A histidine on a helix, flanked by hydrophobic side chains and lying beside a β-strand, marks the binding site on this TusA family sulfurtransferase from Sulfolobales. The binder is a nanobody, numbered sequentially along its chain rather than by an antibody scheme. Every structure and binding outcome here is computed, and none is measured.

The target sequence is: MPQTFTLDLRGKSCDEFMVEISKVLVAMKPGDVLSLTADSDRILCTHQLLKNAPRYLFKGDVVGDHAEITIRRIR

The starting nanobody is: EVQLLESGGGEVQPGGSLRLSCAASGFAFRYYAMSWYRQAPGKQREWVSVIYLDGDTKYAESVKGRFTISRDNAKNTLYLQMSSLRAEDTAVYYCAKLPFNDYDYPPDYWGQGTLVTVKP

This is the structural model for those sequences.
């Protein structure tokens, strides 16, 4: 059964954010999802981290004063 | 709520240039990858170009070196500068919003399209 990992990373810098999500990403299997809350500009950090990692697909939605970011491992 | 409104299409001679615009509203434009598609008469809609959140771009092989995608996040506007136009570029051009940061995934919202005709 695919797992959903959940993090709240509001208030983290881009560097701190990327370190924290990378810890989860390396543990994910195909089909797993990381669902996280972050400051809206972390959508840009997520893009930078994942643009050369095609095994991950992400979407970021701005919700009020923050973002809800979903990362799926697809292979 | 999401709206994409294309403009700038028209008739042009072979070798000519056109600039397409797409006014976006109803979403936080700067945080989404945006793309252009086109559909020639009697053909399937095909991907043309994508621009990502950070300004990185990709192009279909058939338009590389001739078309330039760009965005203005302050104006919520997507652009396509088309140069060296050929008869095969005749199509309805569509602005599209991507739900994921991957142009292989289908867009979730489309504009109504703007017609580009390259005369014989």
């Amino acid at each position: 059964m695919p797992q959903t990992f959940t993090l709240d990373l509001r208030g983290k810098s881009c560097d701190e954010f990327m370190v924290e999500i990378s810890k989860v990403l390396v543990a994910m299997k195909p089909g797993d999802v990381l669902s996280l809350t972050a400051d809206s500009d972390r959508i840009l950090c997520t893009h930078q981290l994942l643009k050369n990692a095609p095994r991950y697909l992400f979407k970021g939605d701005v919700v009020g004063d923050h973002a809800e970011i979903t990362i799926r491992r697809i292979r | 709520e999401v709206q994409l409104l294309e403009s700038g299409g028209g008739e042009v001679q072979p070798g000519g240039s056109l600039r397409l615009s797409c006014a976006a509203s109803g979403f936080a434009f700067r945080y989404y990858a945006m793309s252009w598609y086109r559909q020639a008469p009697g053909k399937q809609r095909e991907w043309v170009s994508v621009i990502y959140l950070d300004g990185d771009t990709k192009y279909a092989e058939s338009v590389k070196g001739r078309f330039t995608i760009s965005r203005d996040n302050a104006k919520n506007t997507l652009y396509l500068q088309m140069s060296s136009l050929r008869a095969e570029d005749t199509a309805v051009y569509y602005c599209a919003k991507l739900p994921f940061n991957d142009y292989d995934y289908p867009p979730d919202y489309w504009g109504q399209g703007t017609l580009v005709t390259v005369k014989p």

In the starting model, CDR1 lies over target Ile43, Leu44 and Val62, CDR2 surrounds His47 and reaches Lys51, and CDR3 follows the strand from Leu57 to Lys59. Each candidate is compared with the template, the best design up to that point.

The first candidate combines A28S in CDR1 with F100Y in CDR3. Binder Ala28 rests against target Val62, and Phe100 against target Leu57 and Lys59. Predicted affinity increases, and both edits enter the template. Ser28 only grazes Val62, while Tyr100 keeps the old contacts and adds target Phe58; binder Tyr31 loses a hydrogen bond to target Asp41. Broader contact with the strand may explain the gain, but neither edit can be credited alone.

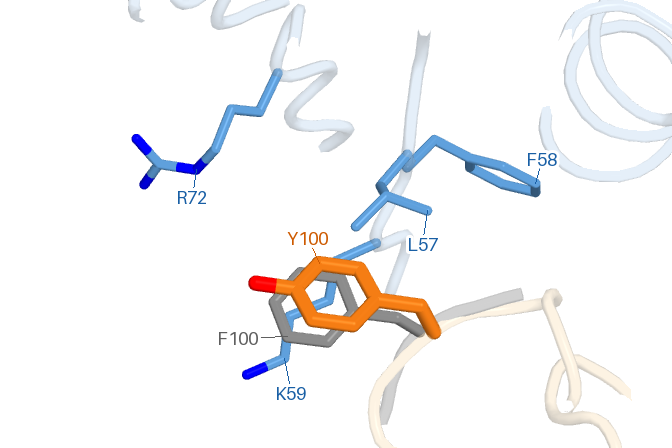
F100Y beside target Leu57, Phe58 and Lys59, with the old side chain gray, the new one orange and target residues blue. Throughout, dashed lines are the polar contacts of just the one model drawn; the text counts only contacts that most of the models share.

N101F puts a large ring in place of binder Asn101, which touches target Phe58. This candidate is predicted to bind far worse, so Asn101 stays. No reliable pose emerges, but a plausible reading is that the position cannot accommodate a bulky, nonpolar group.

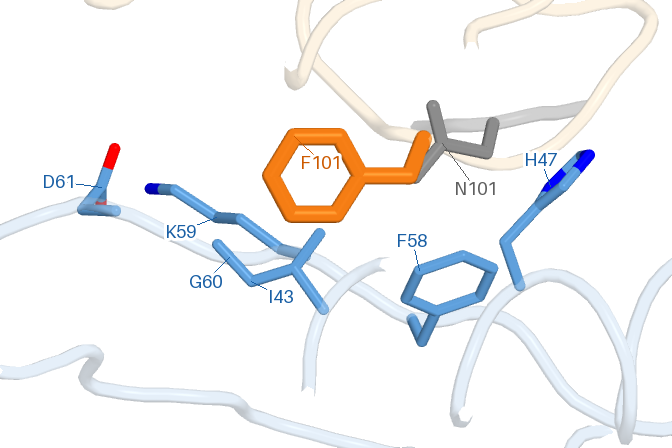
N101F near target His47, Phe58 and Lys59.

Y103R changes a CDR3 tyrosine that has no consistent contact with the target. Predicted affinity is about the same, and the edit is not kept. The arginine finds no steady partner either, which probably explains the indifference, although binder Tyr31 picks up target Leu44.

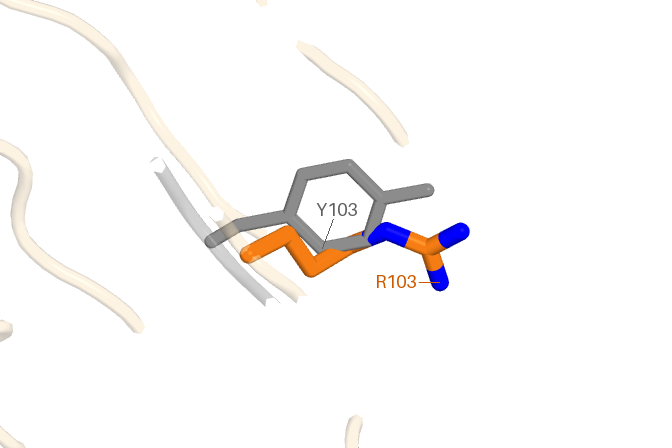
Y103R, with no target residue near enough to draw.

N101V replaces the asparagine against target Phe58 with a compact, branched hydrophobe. The edit is expected to hurt and is set aside. The model cannot place this binder with confidence. Since valine is close to asparagine in size, bulk alone seems an incomplete explanation at position 101, and polarity or shape may also matter.

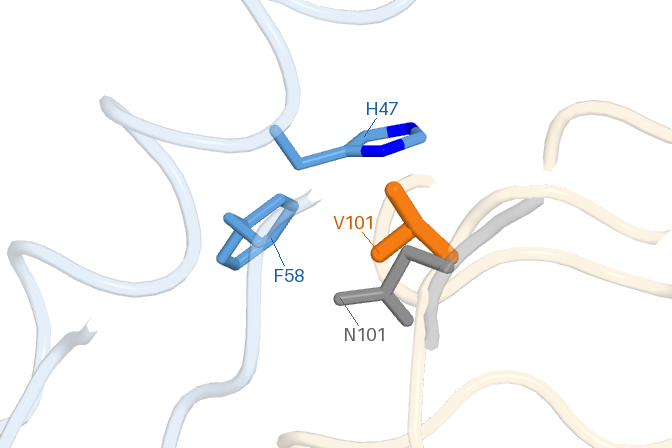
N101V beside target His47 and Phe58.

The next candidate pairs Y31A with Y52W. Binder Tyr31 lies on target Ile43 and Val62, and binder Tyr52 on target His47. The pair is predicted to destabilize the complex, and both tyrosines remain. With no dependable pose, the cost could come from removing a ring over the hydrophobic patch, from crowding the histidine, or from both.

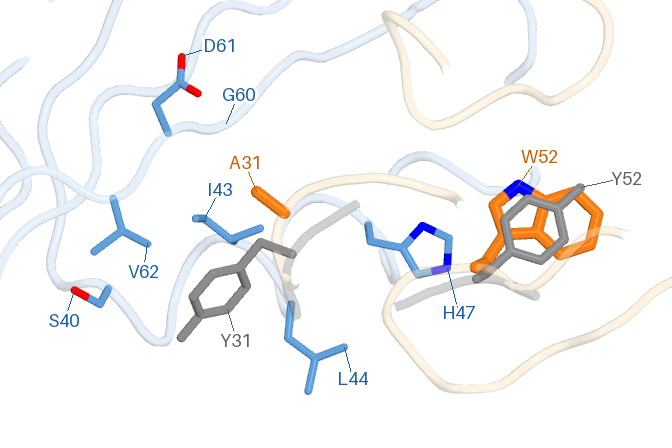
Y31A and Y52W with target Ile43, Leu44, His47 and Val62.

N101F now comes together with Y105Q, altering the binder residues that touch target Phe58 and Leu57, respectively. This candidate is expected to be a far weaker binder and is dropped. Its pose is uncertain, and because N101F already carries a large penalty alone, little can be learned about Gln105.

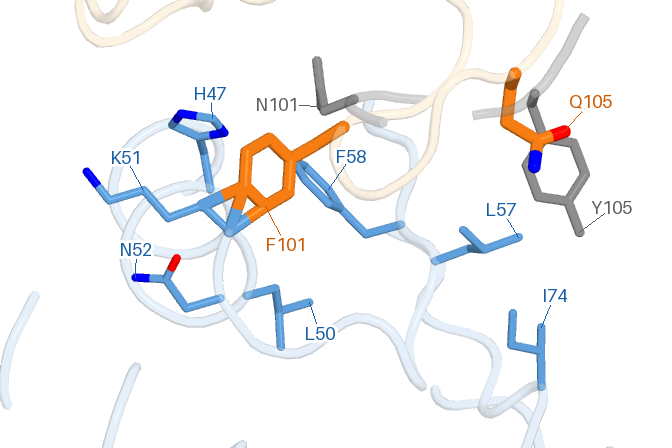
N101F and Y105Q near target His47, Leu57 and Phe58.

Y100I substitutes a branched aliphatic side chain for the binder ring that spans target Leu57, Phe58 and Lys59. Predicted affinity decreases, leaving the template unchanged. No trustworthy pose is available, but the result suggests that hydrophobicity alone does not replace a flat ring.

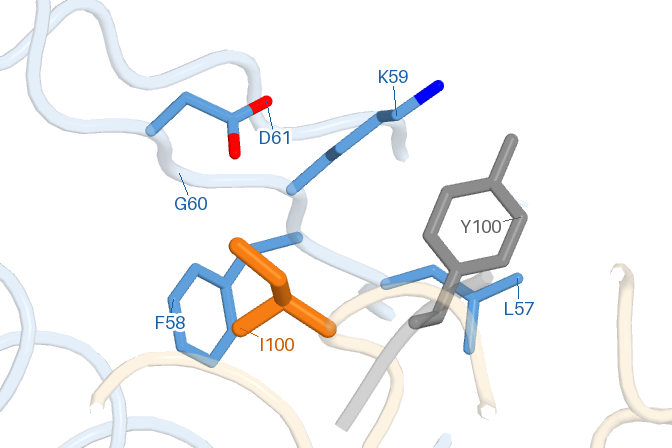
Y100I laid onto the earlier design's pose, beside target Leu57, Phe58 and Lys59.

Y100L replaces the same tyrosine, on the same stretch of target strand, with leucine. The candidate is predicted to bind far worse, and Tyr100 is retained. The pose is again unresolved. Leucine branches farther from the backbone than isoleucine, so the shared problem is more likely the missing ring than β-branching.

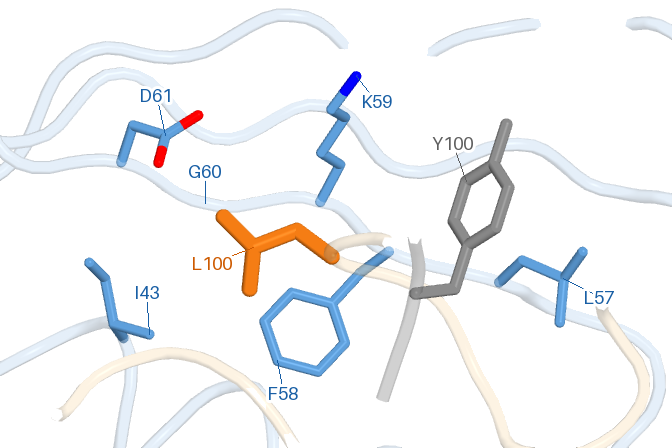
Y100L laid onto the earlier design's pose, near target Leu57, Phe58 and Lys59.

P99E changes a CDR3 proline that only brushes target Lys59. The edit is predicted to stabilize the complex and joins the template. Glu99 lies against Lys59 and forms a salt bridge with it. Binder Tyr31 regains its hydrogen bond to target Asp41, and binder Tyr32 gains one to the backbone of target Val62, while Tyr100 and Asp102 lose touch with target Phe58 and Leu57, respectively. Charge pairing, longer reach or release of proline's backbone constraint could each contribute.

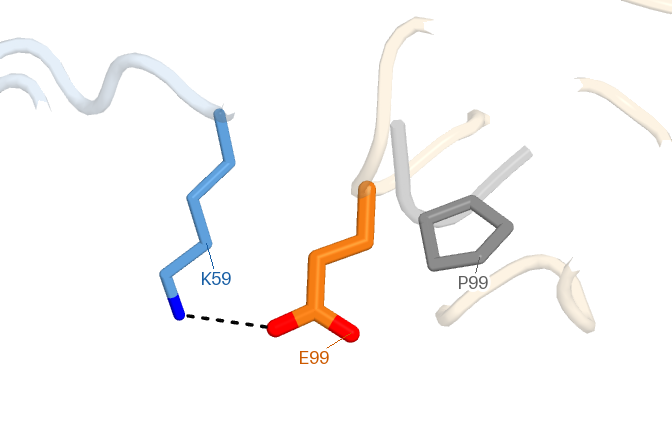
P99E beside target Lys59.

In CDR2, Y52N shrinks the tyrosine that leans on target His47. This candidate is expected to be a weaker binder and is not adopted. Asn52 still touches His47, but binder Asp54 loses its hydrogen bond to target Gln48, Asp56 its salt bridge to target Lys51, and Tyr31 its hydrogen bond to target Asp41. New packing on target Leu44 and Phe58 apparently does not compensate. The ring may help hold CDR2 where its polar neighbors can reach their partners.

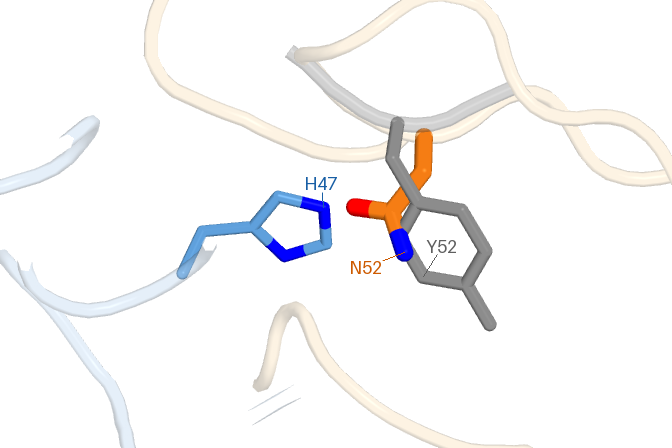
Y52N beside target His47.

Y100Q puts a flexible amide where the binder's tyrosine now contacts target Leu57 and Lys59. Predicted affinity decreases sharply, so the template stands. Gln100 touches target Phe58 instead, and binder Tyr32 loses its bond to the backbone of target Val62. Glutamine probably lacks the broad face needed to cover both Leu57 and Lys59.

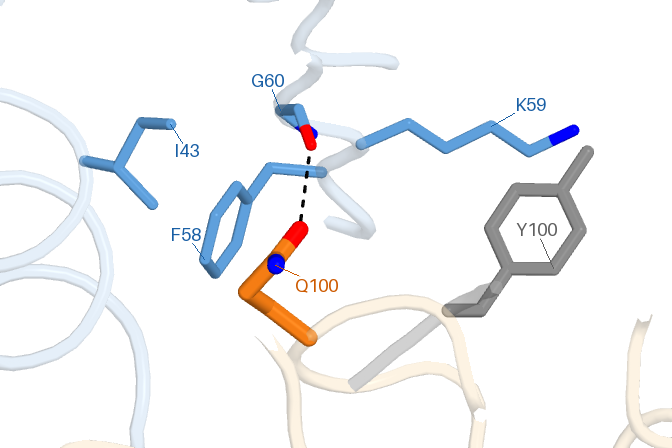
Y100Q, with the old binder laid onto the new pose, near target Phe58, Lys59 and Gly60.

E99M removes the charge from the binder glutamate that lies along target Lys59 and pairs with it. Predicted affinity is essentially unchanged, and Glu99 stays. Methionine keeps the packing without the salt bridge. The earlier gain from P99E therefore seems to owe more to contact with the lysine, or to the removal of proline, than to charge.

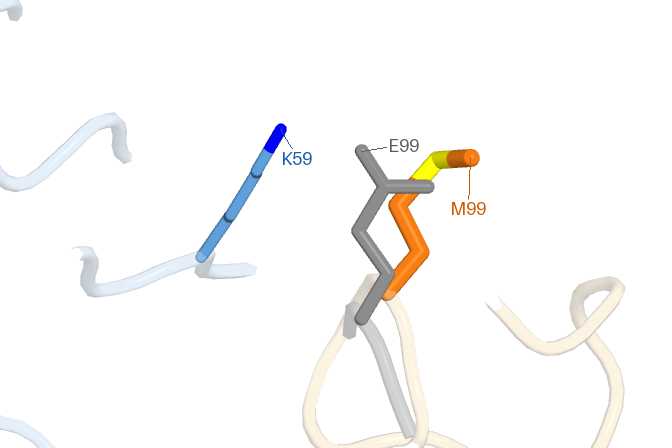
E99M beside target Lys59.

K58N alters the binder's own Lys58, a CDR2 residue with no lasting target contact. The edit is expected to make little difference and is left out. Asn58 likewise has no regular partner, consistent with a position outside the interface.

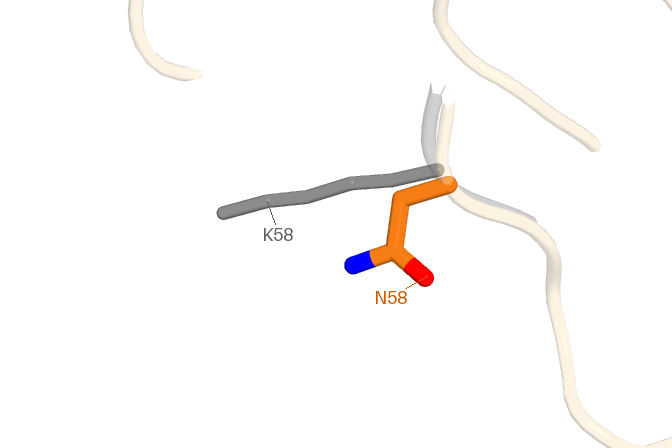
K58N, with no target residue close enough to show.

N101D exchanges an amide for a carboxylate of nearly the same shape. In the current template, binder Asn101 rests on target Phe58 and hydrogen-bonds to its backbone through both main chain and side chain. The candidate is predicted to bind far better and becomes the template. Asp101 keeps the packing and the main-chain bond, while its side chain now touches and hydrogen-bonds to target His47. Binder Asp102 also returns to target Leu57. A short hydrogen-bond acceptor appears to tie the target's strand and helix to the same binder residue, a role neither phenylalanine nor valine can fill.

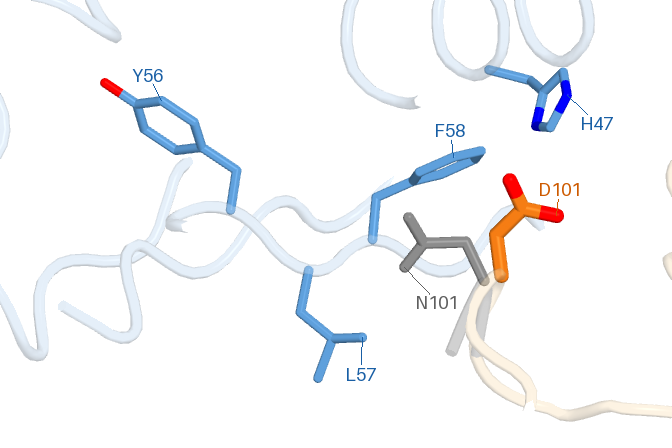
N101D with target His47, Leu57 and Phe58.

Y100G strips away the binder side chain covering target Leu57 and Lys59. The edit is expected to hurt and is not carried forward. Gly100 makes only glancing contact with target Phe58 and Lys59, binder Glu99 loses its salt bridge, and binder Asp101 loses its main-chain bond to Phe58. CDR1 contacts rearrange, including a new salt bridge from Arg30 to target Asp41. The tyrosine may thus help seat its neighbors along the strand, though the contacts do not explain why glycine costs less than leucine or glutamine does in earlier templates.

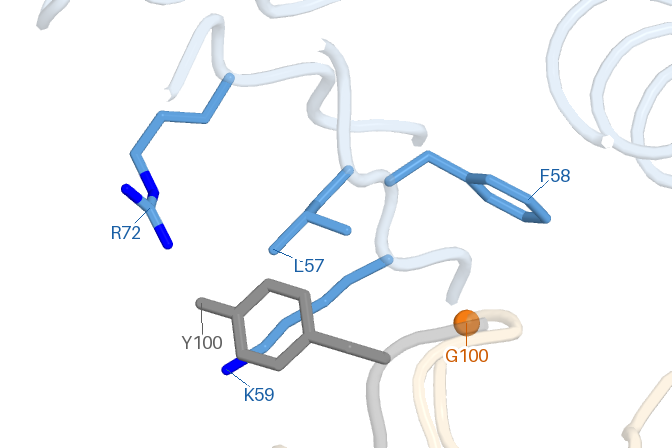
Y100G near target Leu57, Phe58 and Lys59.

Y100I and Y105F together edit binder tyrosines that share target Leu57, with Tyr100 also reaching target Lys59. The combination is predicted to destabilize the complex greatly, and neither edit is kept. Phe105 still lies on Leu57, but Ile100 only skims Leu57 and Phe58. Binder Glu99 loses its salt bridge, and Asp101 its packing against target His47. Isoleucine is the likelier cause, given its earlier result, but a cost from removing the Tyr105 hydroxyl cannot be excluded.

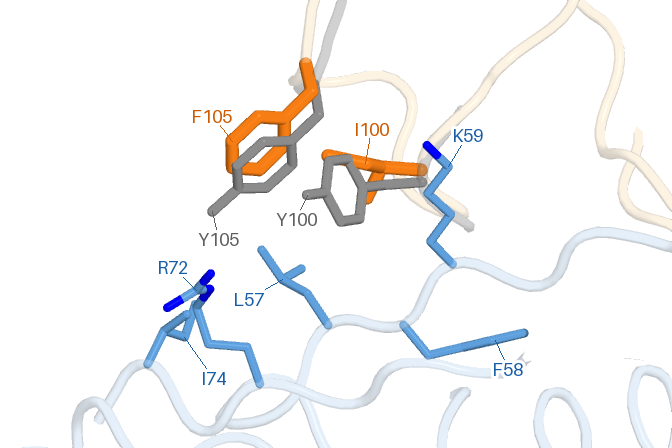
Y100I and Y105F with target Leu57, Phe58, Lys59 and Ile74.

The best design overall carries A28S, P99E, F100Y and N101D. Its interface is modelled with confidence, and it is expected to be a far stronger binder than the starting nanobody.

Its sequence is: EVQLLESGGGEVQPGGSLRLSCAASGFSFRYYAMSWYRQAPGKQREWVSVIYLDGDTKYAESVKGRFTISRDNAKNTLYLQMSSLRAEDTAVYYCAKLEYDDYDYPPDYWGQGTLVTVKP

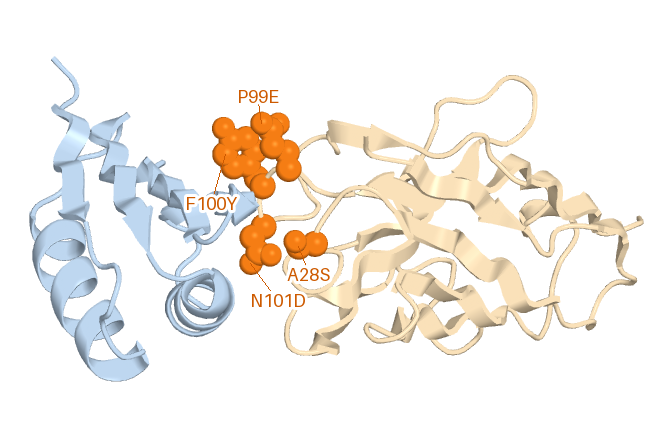
The whole final complex, with the target pale blue, the binder pale orange and side chains that differ from the start as orange spheres.

Against this target, the predictions favor a CDR3 that lies closely along the strand. Binder position 101 does best with aspartate, which engages target His47 while its backbone pairs with target Phe58. Position 100 calls for an aromatic ring over target Leu57 and Lys59, and position 99 for a long side chain against Lys59, with glutamate and methionine serving about equally. Binder Asp102 and Tyr105 add to the cover on Leu57.

In CDR2, the predictions favor keeping Tyr52 against target His47. The modelled interface also includes binder Leu53 on target Ile43 and Leu44, binder Asp54 and Asp56 paired with target Lys51, and the CDR1 tyrosines around target Val62, although no single edit tests these. The changes to avoid are hydrophobic residues at 101, nonaromatic residues at 100, a small polar residue at 52 and a return to proline at 99. The edits at binder positions 58 and 103, which lack steady target contacts, offer no predicted gain.